Mutating a nanobody against a bacterial HEPN domain-containing protein

Target sequence: MDDLSRQWAERAQYDLDTADAMFKAERHLYVLFCCQQAVEKALKAVIVKKTGELPPRIHNLLRLAETAGMQSSEEQIDLFTKLSAYYIQTCYPEEIMAAGAGTTPELAREALGRTERTVKWVLSILQ

Starting nanobody: QVQLVESGGGLVQPGRSLRLSCAASGYTISFLSGAWYRQAPGKQRELVASIFFSGSTKYADSVKGRFTISRDNGKNTVYLQMNSLKPEDTAVYYCNVGLGLYWGQGTQVTVSS

Structure prediction before any mutation:
């Protein structure tokens, strides 16, 4: 289980690095998607670490934080809510066009910065 | 706000059984892990049993084979079936949900002749 938790944490870091790369490439919608994925995987790493169980197959970040036994601050609740709203699933192709039209460099920069701090906080629990 | 209500405690003779219930209201707890803790007078609160969100269970050595933790997600409730009760099981029993996030107020179990 420690190996599985570490794998989830490594995947979370990979998605965070990908979000940074997408920001530099001006792919701002994908910055938000990768931010959501990074947080999700970081929370799943904590769930595995604390419980020894496979993480639940859900994408709602606030529920995942609760499953991990983590008490979210107001700032974190706001981030989790916003990232969940921008999450892209293959079963909702029409949402991609609407979300892309509304994603600005400023929104992506803000999300990236907040996500970096949040992932660092979440993963610090593994230490 | 998650509110947990424990019930089912009481005074019983050694060797008898009790079933504790921990019901959540206003919030679905099926995605959270559950646990029962107990605290005897002058002692630290100790973990008795856990039921993880997956359904897997773990027990303290002192209660293995006598206690069974379970849940009914349709009733939004976690249970502790306590068989073959001993005086040493006398304590206030606390329901915990969410790996420490939410706690009930406790229910007294007294095992005495």
């Amino acid at each position: 289980m420690d190996d599985l938790s570490r794998q989830w944490a490594e995947r979370a870091q990979y998605d965070l690095d990908t979000a940074d790369a997408m920001f530099k490439a001006e792919r701002h919608l994908y910055v938000l998607f990768c931010c959501q994925q990074a947080v999700e995987k970081a929370l799943k790493a904590v769930i595995v670490k604390k419980t020894g169980e496979l993480p639940p197959r859900i994408h709602n970040l606030l529920r995942l934080a609760e499953t991990a036994g983590m008490q979210s601050s107001e700032e974190q609740i706001d981030l989790f809510t916003k990232l969940s709203a921008y999450y892209i699933q293959t079963c909702y192709p029409e949402e991609i066009m609407a979300a892309g039209a509304g994603t600005t460099p400023e929104l992506a920069r803000e999300a990236l910065g907040r996500t970096e701090r949040t992932v660092k906080w979440v993963l610090s629990i593994l230490q | 706000q998650v509110q947990l209500v424990e019930s089912g405690g009481g005074l019983v003779q050694p060797g008898r059984s009790l079933r504790l219930s921990c019901a959540a209201s206003g919030y679905t707890i099926s995605f959270l892990s559950g646990a029962w803790y107990r605290q005897a007078p002058g002692k630290q609160r100790e973990l008795v049993a856990s039921i993880f969100f997956s359904g897997s269970t773990k027990y303290a050595d002192s209660v293995k084979g006598r206690f069974t933790i379970s849940r009914d997600n349709g009733k939004n409730t976690v249970y502790l079936q306590m068989n073959s009760l001993k005086p040493e099981d006398t304590a206030v029993y606390y329901c915990n949900v969410g790996l420490g996030l939410y706690w009930g107020q406790g229910t007294q179990v007294t095992v005495s002749s």

The site on this HEPN domain-containing protein combines helix residues (Ile47, Lys50, Thr51, Arg63 and Glu66 to Ala68) with loop residues (Glu53 to Pro56, Ile58 and Gly69 to Gln71). Numbering runs sequentially along each chain and follows no antibody scheme.

Every verdict on binding comes from a predicted interface, so structures and outcomes are computed, not measured. Each step mutates the template, meaning the best nanobody so far.

Step 1. Q: Leu99 in CDR3 rests on target Lys50 and Thr51. What does L99F do? A: It gives a poorer predicted binder with no reliable pose. The rigid ring may fit less well than leucine.

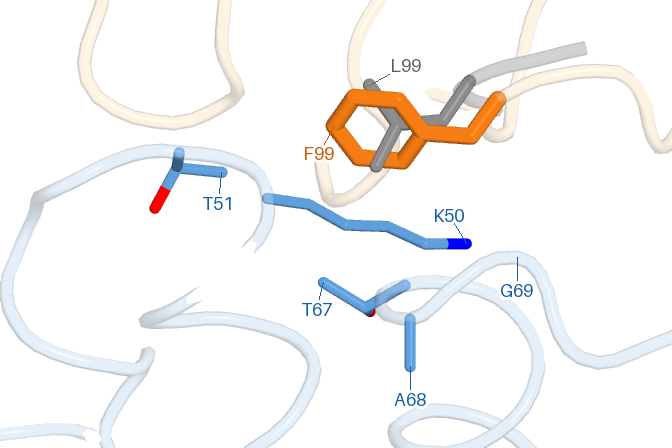
L99F near target Lys50 and Thr51, with the old side chain gray, the new one orange and target residues blue. The close-ups each come from a single predicted structure, whose polar contacts are dashed; the description keeps to bonds found in a majority of the models.

Step 2. Q: Phe31 in CDR1 touches target Arg63 and Glu66, with a backbone hydrogen bond to Thr67. Leu101 in CDR3 lies against target Glu66, Gly69 and Gln71. How do F31H and L101F fare together? A: The variant is a far poorer predicted binder. Its placement is uncertain, and this step cannot separate the two effects.

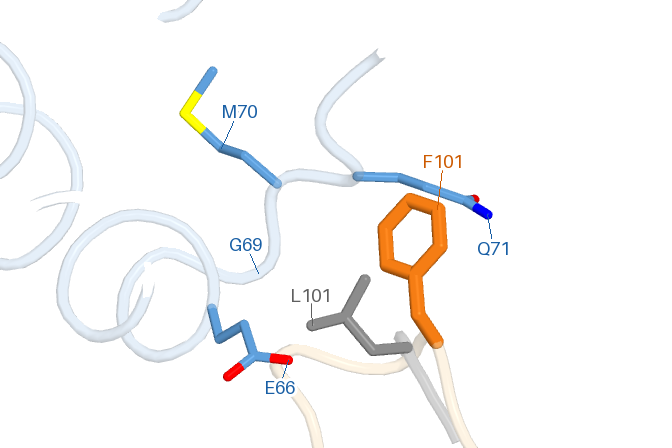
L101F overlaid on the template's pose, near target Glu66, Gly69 and Gln71.

Step 3. Q: What if L101A alone shortens that leucine against target Glu66, Gly69 and Gln71? A: A far poorer predicted binder results, without a dependable pose. Alanine probably cannot reach across the surface that leucine covers.

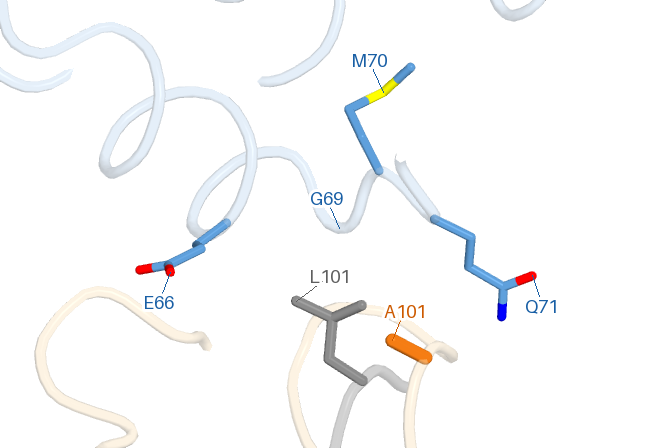
L101A beside target Glu66, Gly69 and Gln71.

Step 4. Q: Gly98 in CDR3 grazes target Glu66 and Gly69. What follows from G98A? A: This is a far poorer predicted binder, and its contacts are unresolved. The loop may need glycine's small size or backbone freedom.

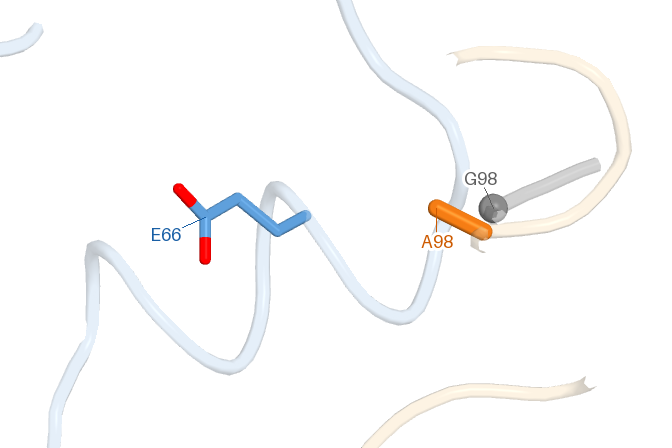
G98A beside target Glu66.

Step 5. Q: Phe52 in CDR2 leans on target Thr51 and Glu53, and binder Leu101 on target Glu66, Gly69 and Gln71. What about F52L with L101K? A: The pair makes a far poorer predicted binder that cannot be placed reliably. Putting a charge at a packing position could be costly, but either mutation may be responsible.

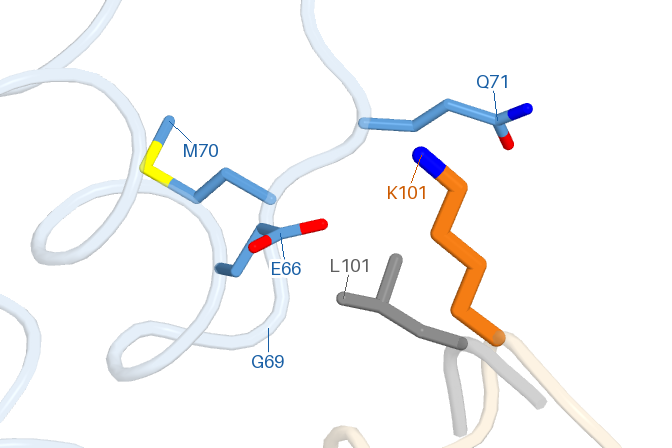
L101K overlaid on the template's pose, near target Glu66 and Gln71.

Step 6. Q: Binder Phe52 meets target Thr51 and Glu53, while binder Leu99 meets target Lys50 and Thr51. What do F52Y and L99Y do? A: They yield a far poorer predicted binder with no clear pose. A ring at 99 may again fit badly, though its effect is not isolated.

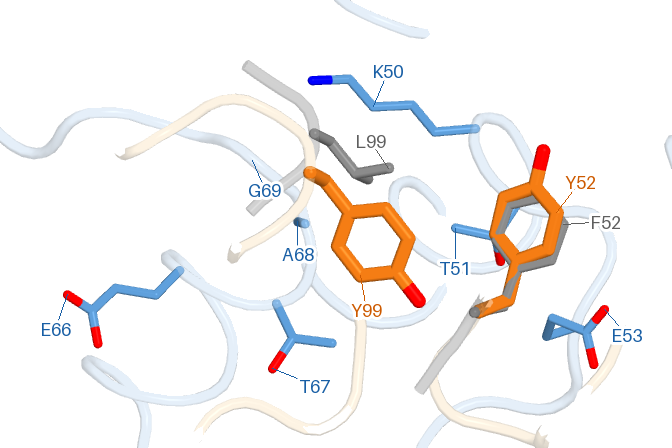
L99Y and F52Y overlaid on the template's pose, near target Lys50, Thr51 and Glu53.

Step 7. Q: What happens when F52G removes the ring lying on target Thr51 and Glu53? A: The design is a better predicted binder and becomes the template. Gly52 only brushes Glu53, but binder Phe53 and Ser54 gain backbone hydrogen bonds to it. Binder Ser56 loses its bond to Glu53, and binder Leu99 leaves Thr51. Glycine plausibly lets the CDR2 backbone settle around the glutamate, outweighing those losses.

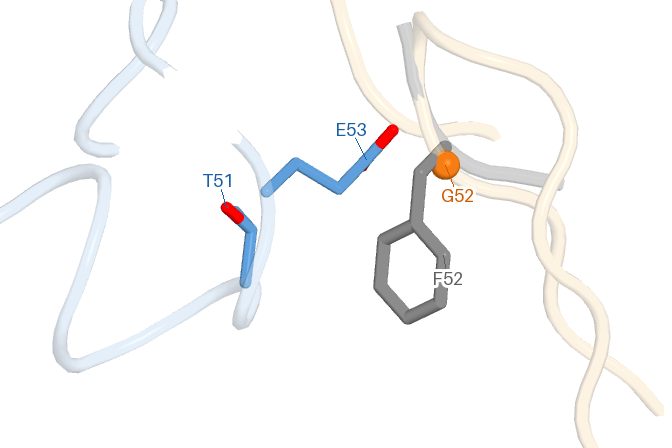
F52G beside target Thr51 and Glu53.

Step 8. Q: Binder Phe31 now touches target Arg63 and keeps its backbone bond to Thr67. Binder Leu101 still covers target Glu66, Gly69 and Gln71. What comes of F31I with L101N? A: The result is a far poorer predicted binder of uncertain pose. Losing leucine's nonpolar packing would fit step 3, although F31I may contribute.

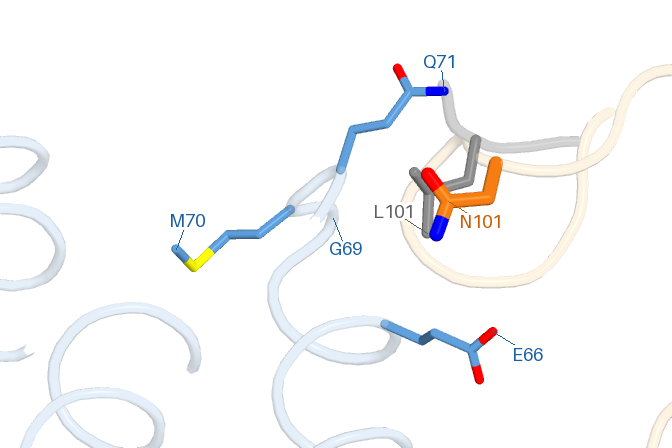
L101N overlaid on the template's pose, near target Glu66, Gly69 and Gln71.

Step 9. Q: Tyr27 in CDR1 lies against target Glu66 and hydrogen-bonds to it, while Ser54 in CDR2 bonds to target Glu53. How do Y27K and S54H fare? A: Together they give a far poorer predicted binder, with no trustworthy contacts. Each replaces a glutamate's hydrogen-bond partner, so either could matter.

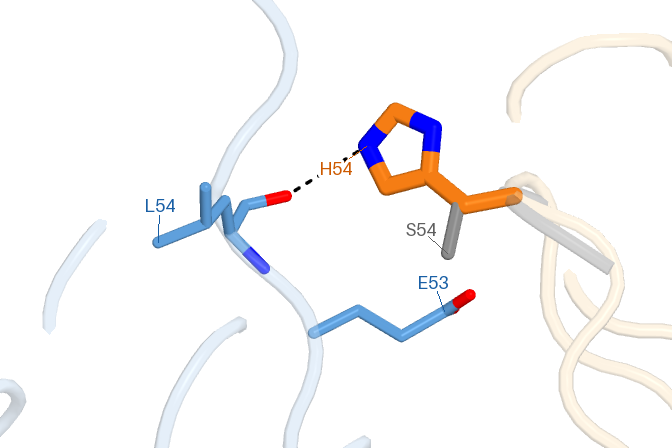
S54H beside target Glu53 and Leu54.

Step 10. Q: Ser30 in CDR1 has no lasting target contact, and binder Leu99 now rests on target Lys50 and Gly69. What about S30G with L99F? A: This variant is a far poorer predicted binder, lacking a settled pose. L99F was unfavorable alone in step 1, and the share due to S30G is unknown.

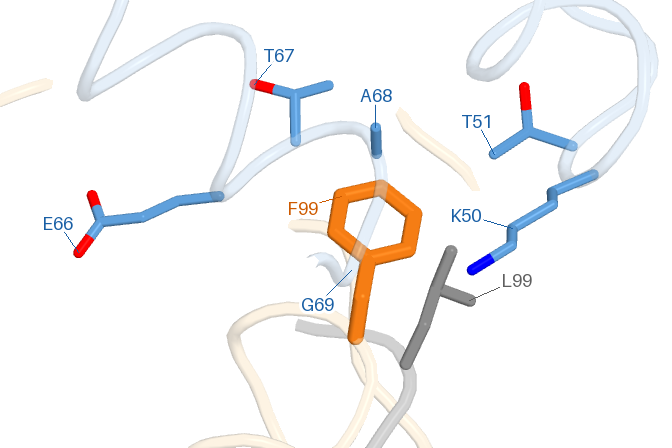
L99F overlaid on the template's pose, near target Lys50 and Gly69.

Step 11. Q: Binder Ser54 bonds to target Glu53 through backbone and side chain, while binder Gly55 hardly reaches it. What do S54Q and G55Y do? A: They make a better predicted binder, and both enter the template. Gln54 keeps the backbone bond, lies against Glu53 and hydrogen-bonds to the backbone of target Leu54. Tyr55 adds a backbone bond to Glu53, which binder Ser56 now touches and bonds through both backbone and side chain. This richer network probably explains the gain, though neither mutation can be credited alone.

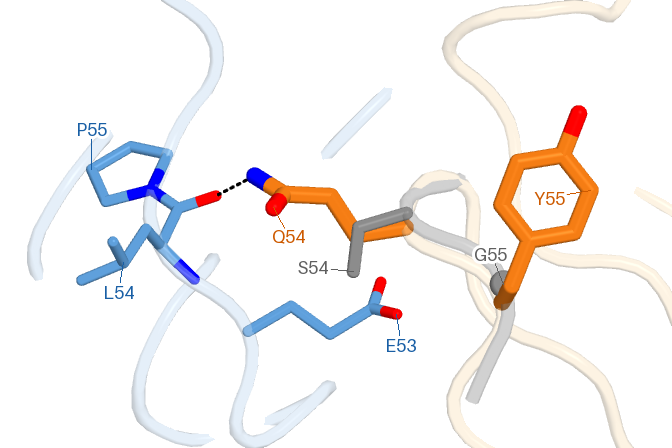
S54Q and G55Y beside target Glu53, Leu54 and Pro55.

Step 12. Q: Ile29 in CDR1 makes no consistent contact, whereas binder Gln54 engages target Glu53 and Leu54. What follows from I29R with Q54D? A: A far poorer predicted binder emerges, its pose unresolved. Aspartate may repel Glu53, or arginine may disturb CDR1.

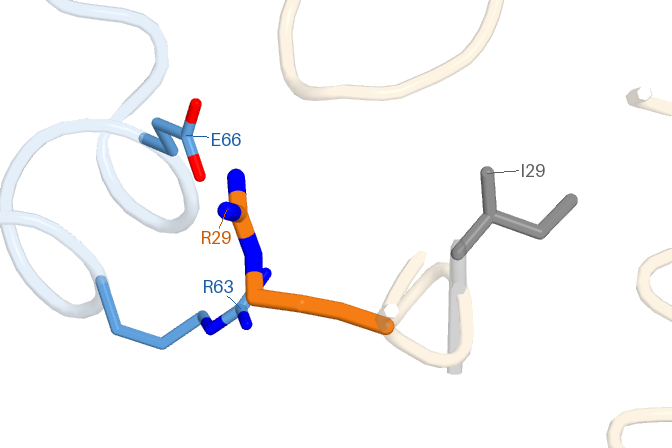
I29R overlaid on the template's pose, near target Arg63 and Glu66.

Step 13. Q: Binder Gly52 just skims target Glu53. How does G52N fare? A: It is a far poorer predicted binder with no reliable placement. Even a modest polar side chain may obstruct the loop shape that glycine allows.

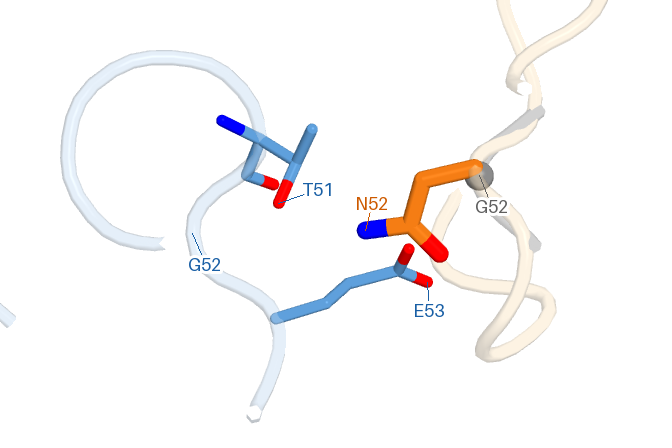
G52N overlaid on the template's pose, near target Thr51 and Glu53.

Step 14. Q: What does G98L do where binder Gly98 lightly meets target Glu66 and Gly69? A: It produces a far poorer predicted binder whose contacts are uncertain. Taken with G98A, this suggests a tight space or a turn that needs glycine.

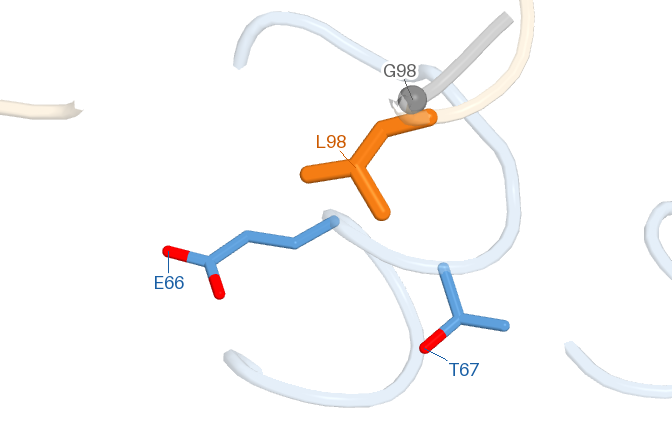
G98L beside target Glu66 and Thr67.

Step 15. Q: Binder Gly52 grazes target Glu53, and binder Gln54 bonds to target Glu53 and Leu54. What about G52L with Q54F? A: The combination is a far poorer predicted binder, without a clear pose. Leucine may crowd the loop, and phenylalanine cannot hydrogen-bond as glutamine does, but the effects are inseparable here.

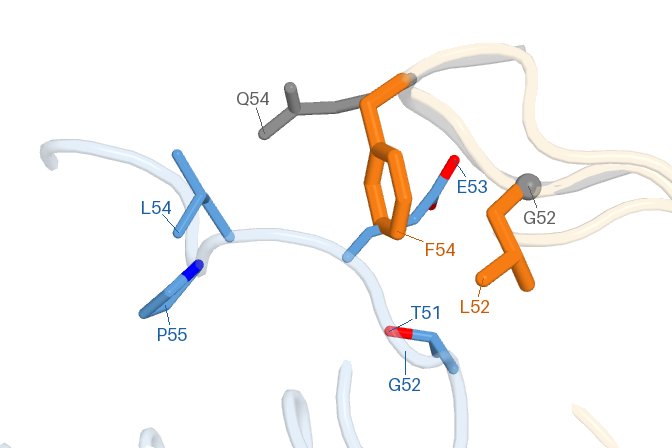
Q54F and G52L overlaid on the template's pose, near target Thr51, Glu53 and Leu54.

Step 16. Q: Binder Phe31 now sits against target Pro56, still with a backbone bond to Thr67. What happens with F31S? A: Serine makes a poorer predicted binder. It keeps the backbone bond and adds a hydrogen bond to target Arg63, which apparently does not repay the ring's lost packing.

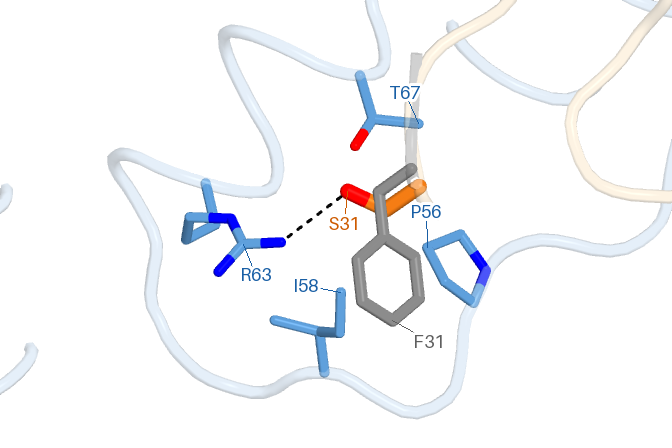
F31S among target Pro56, Arg63 and Thr67.

Step 17. Q: What if F31H alone replaces that same ring by target Pro56 and Thr67? A: This is a better predicted binder and the new template. His31 keeps the backbone bond, presses against target Arg63 and hydrogen-bonds to both Arg63 and Glu66. Histidine seems to combine a ring's packing with polar bonding. That casts suspicion on L101F in step 2, although the template has since changed.

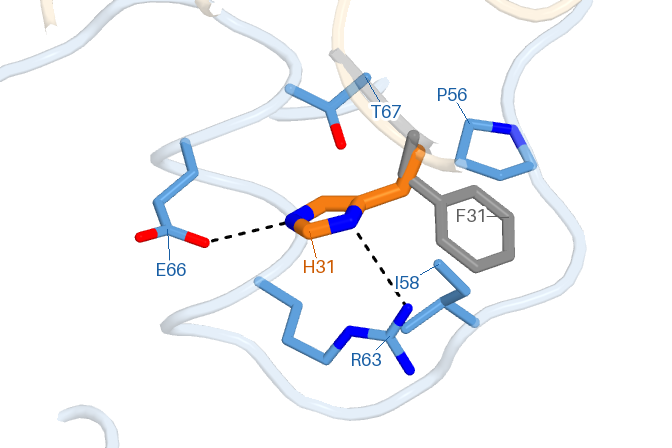
F31H among target Pro56, Arg63, Glu66 and Thr67.

Step 18. Q: Leu32 in CDR1 touches target Glu66. What does L32M do? A: The variant is about equally good as a predicted binder, so the template keeps leucine. Met32 also touches Glu66, suggesting that either nonpolar chain serves.

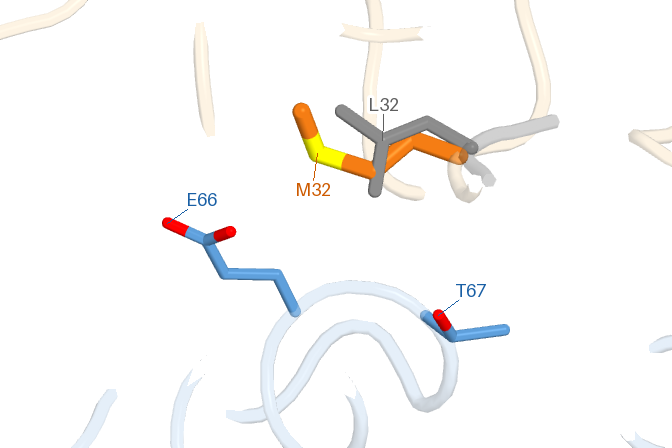
L32M beside target Glu66 and Thr67.

Step 19. Q: Phe53 in CDR2 nestles among target Ile47, Thr51, Glu53, Pro56 and Thr67, with a backbone bond to Glu53. How does F53D fare? A: It leaves a far poorer predicted binder with no dependable pose. A short, charged side chain probably cannot fill this largely nonpolar patch and may repel the glutamate.

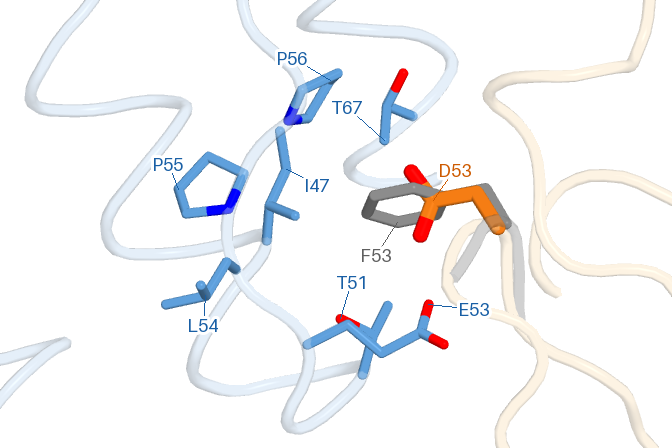
F53D overlaid on the template's pose, among target Ile47, Thr51, Glu53, Pro56 and Thr67.

The best design is the template from step 17. It carries F31H, F52G, S54Q and G55Y, and is a far better predicted binder than the start, with a confidently modelled interface.

Final nanobody: QVQLVESGGGLVQPGRSLRLSCAASGYTISHLSGAWYRQAPGKQRELVASIGFQYSTKYADSVKGRFTISRDNGKNTVYLQMNSLKPEDTAVYYCNVGLGLYWGQGTQVTVSS

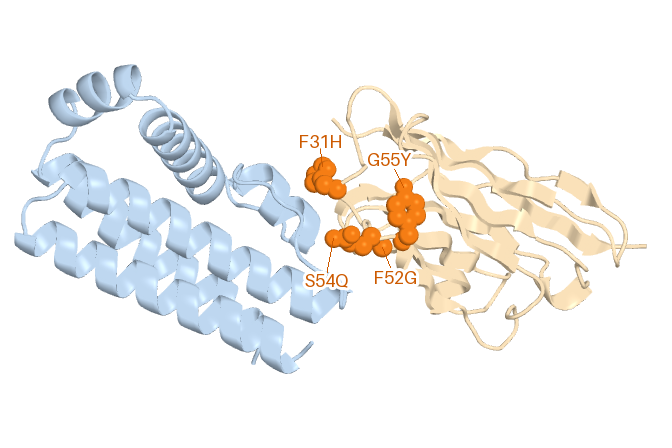
The final complex, with the target pale blue, the binder pale orange and mutated side chains as orange spheres.

The predictions favor a binder that surrounds two target glutamates, Glu53 and Glu66, with hydrogen bonds and fills the patch by target Ile47 and Pro56 with a large nonpolar side chain, here Phe53. In CDR2 they also favor glycine at 52 and the Gln54 and Tyr55 pair, with the backbone from 53 to 56 bonding to target Glu53.

In CDR1, a polar ring at 31 suits target Arg63 and Glu66, and leucine or methionine serves at 32. Binder Tyr27 and Tyr102 also hydrogen-bond to target Glu66, though neither is tested alone. In CDR3, the predictions favor glycine at 98 and leucines at 99 and 101, covering the target from Lys50 across to Gln71.

They disfavor side chains at binder positions 52 and 98, an aromatic ring at 99, aspartate at 53, and trimming 31 to serine or 101 to alanine.